Designing an antibody against a polymerase nucleotidyl transferase domain

A surface that mixes acidic, basic and hydrophobic side chains poses a chemical problem: a binder has to cover the oily parts without stranding charged groups away from water. The target here, a polymerase nucleotidyl transferase domain-containing protein, presents such a surface across a helix and nearby strands and loops.

Target sequence: MDQKLNTEKVTSELINYIVEKIVREIQPEKIVLFGSYARGDFSQDSDLDMFIIKDSKESSRMMRRKVDGLLWGRRFPMDIIVRKPAEVEWNFRARNPFYPYHIFKDGKVLYEKE

Starting antibody Fv: VH: EVQLVQSGAEVKKPGSSVKVSCKASGGTFSDFSISWVRQAPGQGLEWMGVIRMDNGKTNYAQKFQGRVTITADESTSTAYMELSSLRSEDTAVYYCARLQPAFWGLAYWGQGTLVTVSS VL: NFMLTQPHSVSESPGKTVTISCTRSSGSSDNFRIQWYQQRPGSAPTTVIYEIGLMNSGVPDRFSGSIDSSSNSASLTISGLKTEDEADYYCQSTGKKPKAIVFGGGTKLTVL

Binder residues are marked HC for heavy chain or LC for light chain, and all others belong to the target. Numbering is sequential along each chain. The parent is the best design so far. All structures and binding effects are computed estimates that experiments would have to confirm.

Problem 1. HC Q100, in CDR-H3, rests against N16 on the target helix. What does HC Q100Y do?

Solution. Predicted binding is reduced, and the starting design remains the parent. The variant cannot be placed reliably on the target, so its contacts offer no explanation.

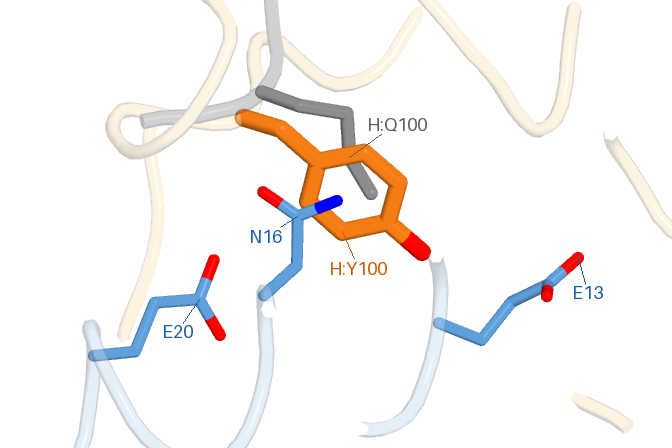
HC Q100Y near target E13, N16 and E20, with the old side chain gray, the new one orange and target residues blue. The close-ups each come from a single predicted structure, whose polar contacts are dashed; only those that persist from model to model count as bonds in the text.

Problem 2. HC R98, in CDR-H3, forms a salt bridge with target E20. How does HC R98K fare?

Solution. Predicted binding is improved, and this variant becomes the parent. Lysine keeps the bridge, while HC D31 gains one to target R24. The smaller charged group may let both pairs form together.

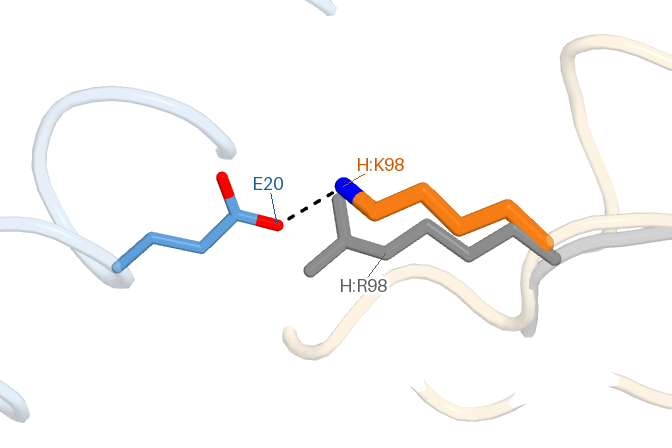
HC R98K beside target E20.

Problem 3. In the new parent, HC Q100 still lies against target N16. What does HC Q100Y do here?

Solution. The change reduces predicted binding and is dropped. Tyrosine still touches N16, but HC P101 loses target V19 and HC F103 loses target L33. The ring probably shifts neighboring loop residues off their hydrophobic partners.

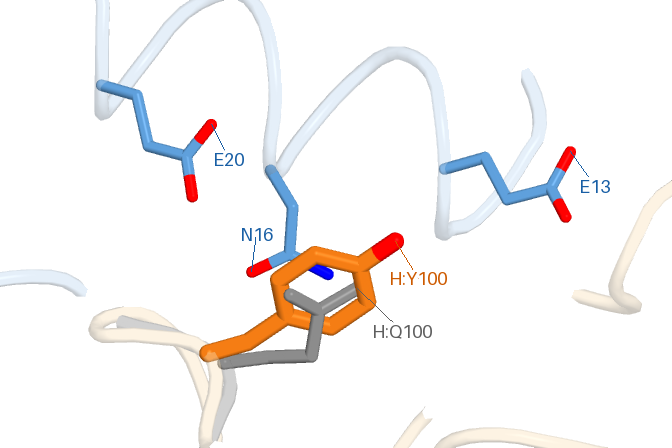
HC Q100Y with target E13, N16 and E20.

Problem 4. HC D31, in CDR-H1, pairs with target R24 but lies near the like-charged E20. HC Q100 touches N16, and LC I52, in CDR-L2, touches K108. What follows from HC D31S/Q100Y with LC I52L?

Solution. Predicted binding is reduced, so the parent stays. The new residues touch R24, N16 and K108 respectively, but the R24 salt bridge is gone. Despite some added contacts elsewhere, HC P101 leaves V19 and E20, and HC A102 loses its backbone hydrogen bond to N16. These losses may contribute, though no single change can be blamed.

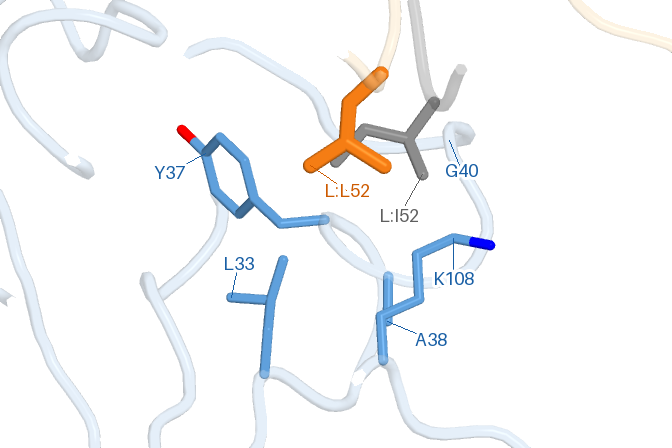
LC I52L among target L33, Y37, G40 and K108.

Problem 5. LC I52 sets a branched, nonpolar side chain against target K108. What is the effect of LC I52Q?

Solution. Predicted binding is essentially unchanged, and the parent is kept. Glutamine only grazes A38, R39, G40 and K108, which suggests that the isoleucine contact contributes little.

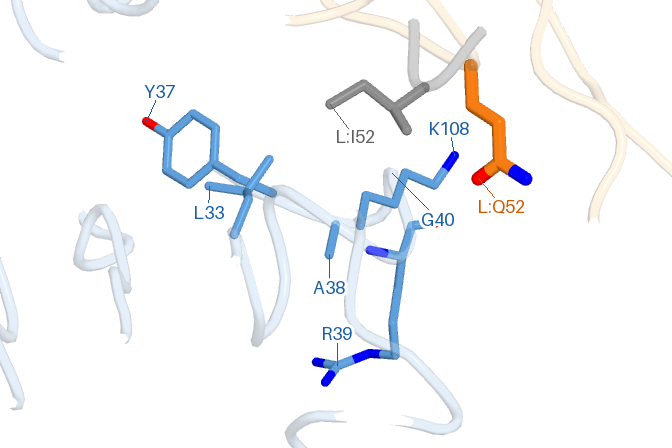
LC I52Q near target A38, R39, G40 and K108.

Problem 6. With LC I52 still against target K108, how does LC I52W fare?

Solution. This trial leaves predicted binding about the same, and isoleucine stays. Tryptophan reaches target L33, Y37, G40, F42 and K108, but LC L54 loses Y37 and F42, and HC F103 loses L33. The ring seems largely to take over surface that was already covered.

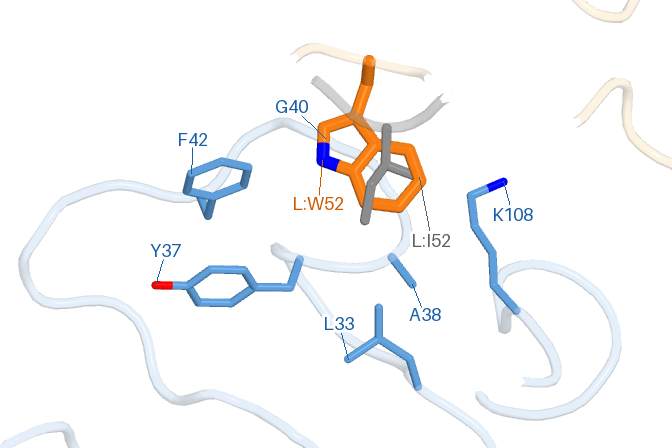
LC I52W among target L33, Y37, G40, F42 and K108.

Problem 7. HC Q100 offers target N16 a flexible, polar neighbor. What happens with HC Q100F?

Solution. Predicted binding is reduced, and glutamine is retained. Phenylalanine touches E13 and N16, and nearby loop residues gain contacts, but HC F103 loses target L33. Since tyrosine also does worse on this parent, the ring is a likelier cause than the hydroxyl.

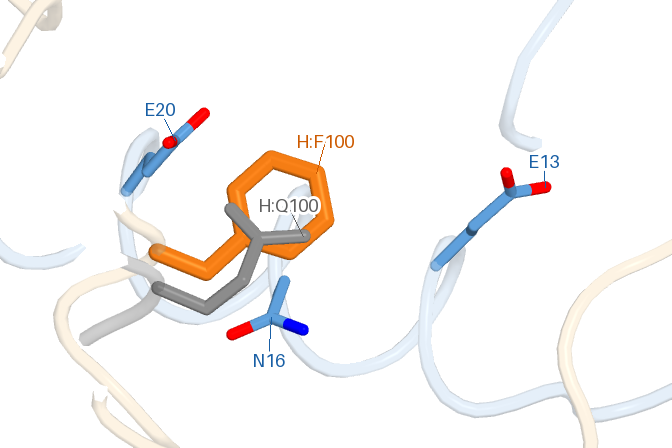
HC Q100F near target E13, N16 and E20.

Problem 8. HC D31 bridges to target R24 while sitting close to the acidic E20. What does the charge reversal HC D31R do?

Solution. It reduces predicted binding and is not kept. Arginine lies against R24 with no salt bridge. Losing that attraction probably outweighs any relief of repulsion from E20.

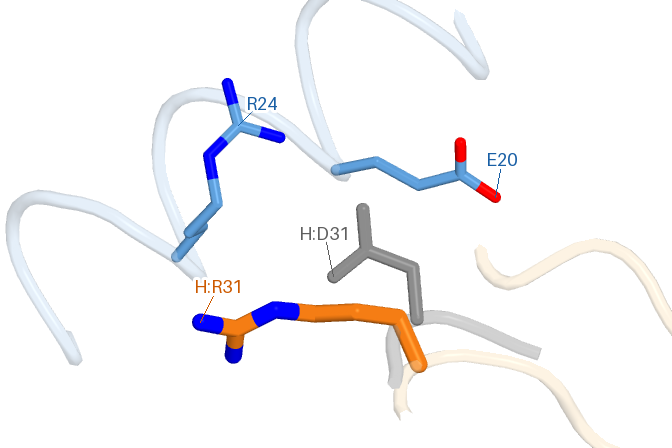
HC D31R with target E20 and R24.

Problem 9. HC D31 pairs with target R24, LC R33 in CDR-L1 hydrogen bonds to the V109 backbone, and LC E51 in CDR-L2 touches K108. What comes of HC D31G with LC R33S/E51R?

Solution. Predicted binding is greatly reduced, and the parent stands. No dependable bound arrangement emerges. Removing two polar anchors while putting a positive charge near K108 is a plausible cause, but the effects cannot be separated.

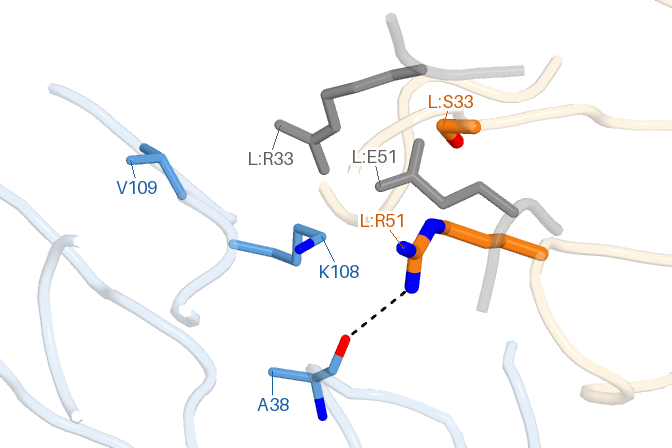
LC R33S/E51R near target A38, K108 and V109.

Problem 10. HC Y108, in CDR-H3, just brushes target E13. Framework residue LC Y50 touches S12, and LC S57, in CDR-L2, makes a backbone hydrogen bond to E13. How does HC Y108G with LC Y50V/S57Y fare?

Solution. The combination reduces predicted binding and is discarded. Both LC positions keep their contacts, while the glycine has no lasting partner. The contacts do not explain the decline, although the two lost tyrosines may help support the antibody's loops.

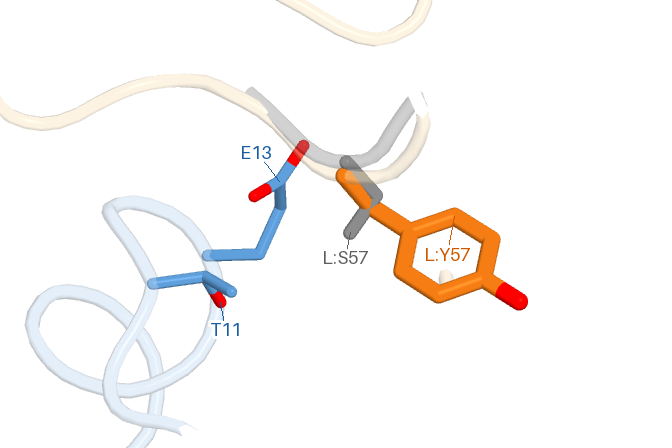
LC S57Y beside target T11 and E13.

Problem 11. LC N56, in CDR-L2, hydrogen bonds to target S12 and touches E13. What does LC N56S do?

Solution. Predicted binding is about unchanged, so asparagine stays. Serine hydrogen bonds to E13 instead, apparently trading one polar contact for another of similar value.

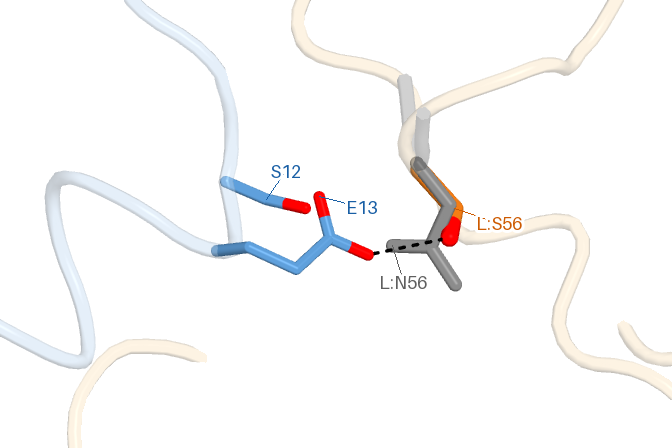
LC N56S with target S12 and E13.

Problem 12. HC M53 in CDR-H2 and LC F32 in CDR-L1 have no persistent target contact, while LC I52 touches K108. What follows from HC M53R with LC F32L/I52W?

Solution. Predicted binding is improved, and all three changes enter the parent. Tryptophan hydrogen bonds to the Y37 backbone and touches G40 and K108, while the other two residues still lack regular partners. Because LC I52W alone is neutral, the gain seems to need at least one of the other changes, in a way the contacts do not reveal.

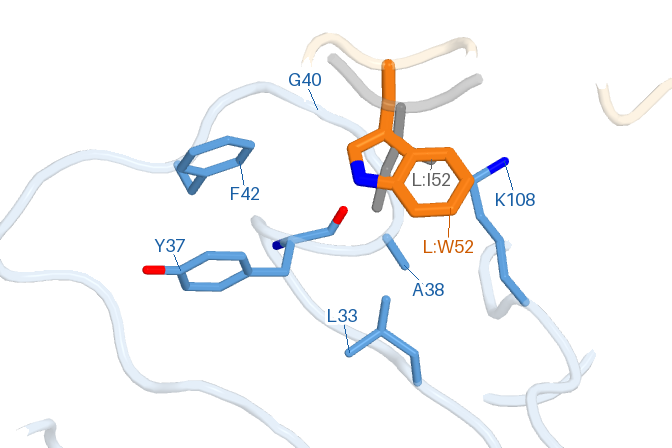
LC I52W near target Y37, G40 and K108.

Problem 13. HC D31 pairs with target R24, HC Q100 touches N16, and LC W52 meets Y37, G40 and K108. What is the effect of HC D31S/Q100Y with LC W52L?

Solution. Predicted binding stays about level, and the parent is retained. Serine hydrogen bonds to R24, tyrosine touches N16 and E20, and leucine settles against I15, L33, K108 and L110. HC A102 loses its hold on N16 and L110, so gains may offset losses. The same three residues do worse in trial 4, suggesting that their effect depends on the surrounding sequence.

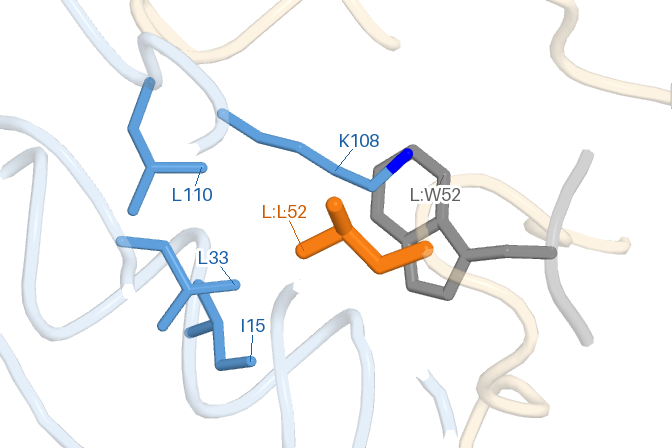
LC W52L near target I15, L33, K108 and L110, with the old binder overlaid on the new pose.

Problem 14. The framework residue LC Y50 leans on target S12. How does LC Y50L fare?

Solution. There is little change in predicted binding, and tyrosine stays. Leucine also reaches S12, so this contact does not appear to require an aromatic ring.

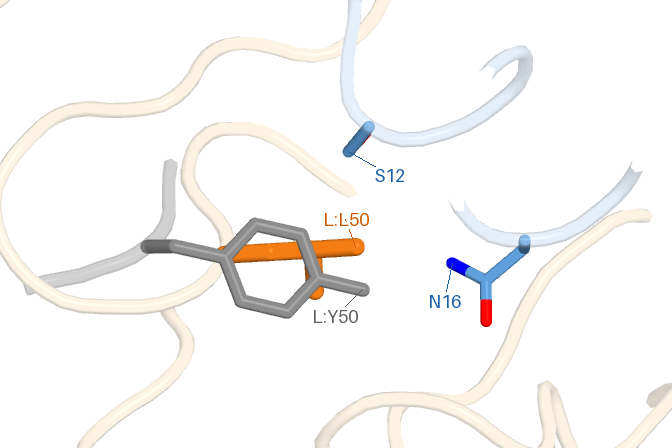
LC Y50L near target S12 and N16.

Problem 15. HC R52, in CDR-H2, forms a salt bridge with target E114. What happens with HC R52Y?

Solution. Predicted binding is reduced, and arginine is kept. Tyrosine makes no sustained contact with the target, so the missing charge pair is the likely cost.

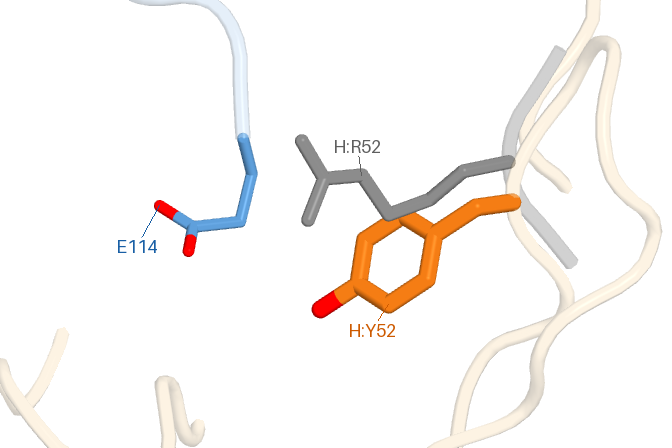
HC R52Y with target E114.

Problem 16. HC P101, in CDR-H3, sits against target N16, V19 and E20. What does HC P101L do?

Solution. Predicted binding is greatly improved, making this variant the parent. Leucine touches E20 and Y111 and forms backbone hydrogen bonds to N16 and E20. HC Q100 also gains a hydrogen bond to N16, though a few packing contacts elsewhere are lost. Proline has no backbone NH and restricts loop shape, so replacing it probably helps through the backbone as well as the side chain.

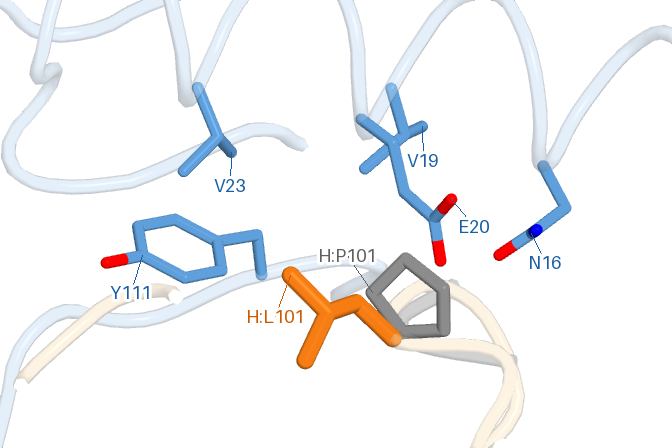
HC P101L among target N16, V19, E20, V23 and Y111.

Problem 17. HC D31 and HC K98 bridge to target R24 and E20 respectively, and LC M55, in CDR-L2, binds S12 through backbone hydrogen bonds. What comes of HC D31F/K98N with LC M55E?

Solution. Predicted binding is roughly unchanged, and the parent stays. Both salt bridges disappear, and glutamate only skims T11, S12 and E13. However, phenylalanine covers E20, V23 and R24, HC S30 gains a backbone hydrogen bond to R24, and HC L101 reaches V23. These additions may compensate for the lost polar contacts.

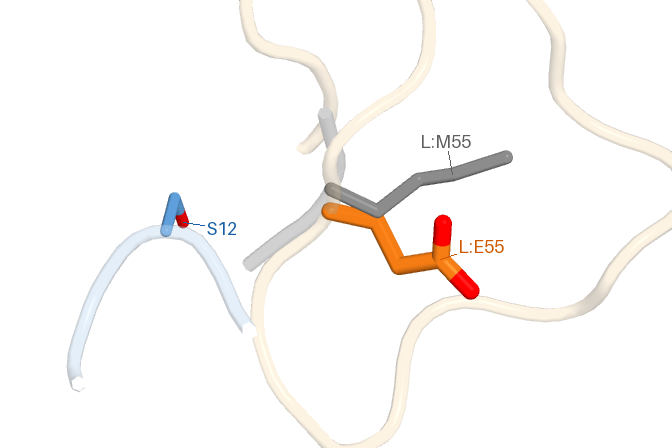
LC M55E beside target S12.

The best design is that of trial 16, carrying HC M53R/R98K/P101L and LC F32L/I52W. Its predicted binding is greatly improved over the start, and its interface is modelled with confidence.

Final sequence: VH: EVQLVQSGAEVKKPGSSVKVSCKASGGTFSDFSISWVRQAPGQGLEWMGVIRRDNGKTNYAQKFQGRVTITADESTSTAYMELSSLRSEDTAVYYCAKLQLAFWGLAYWGQGTLVTVSS VL: NFMLTQPHSVSESPGKTVTISCTRSSGSSDNLRIQWYQQRPGSAPTTVIYEWGLMNSGVPDRFSGSIDSSSNSASLTISGLKTEDEADYYCQSTGKKPKAIVFGGGTKLTVL

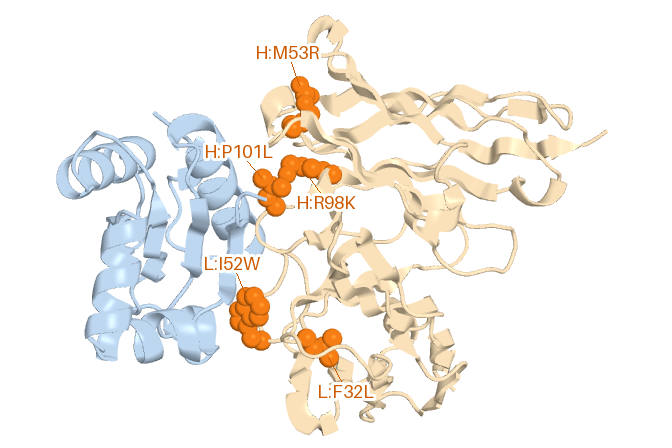
The whole final complex, with the target pale blue, the binder pale orange and side chains that differ from the start as orange spheres.

The predictions favor a CDR-H3 whose backbone can hydrogen bond to target N16 and E20. Leucine serves much better than proline at HC 101, with HC A102 and HC F103 covering nearby hydrophobic residues. Around this loop, they favor complementary charges: HC K98 for target E20, HC D31 for R24 and HC R52 for E114. The first two pairs can be given up in one combination that adds packing, but without a net gain.

On the light chain, the favored design keeps hydrogen bonds from LC R33 to the target V109 backbone and from the LC M55 backbone to S12, with hydrophobic LC L54 against I15 and F42. LC 52 accepts varied side chains, LC 50 accepts leucine, and LC 56 accepts serine. The predictions argue against an aromatic ring at HC 100 as a lone change, a positive charge at HC 31, loss of the charge at HC 52, and stripping or reversing several charged contacts at once.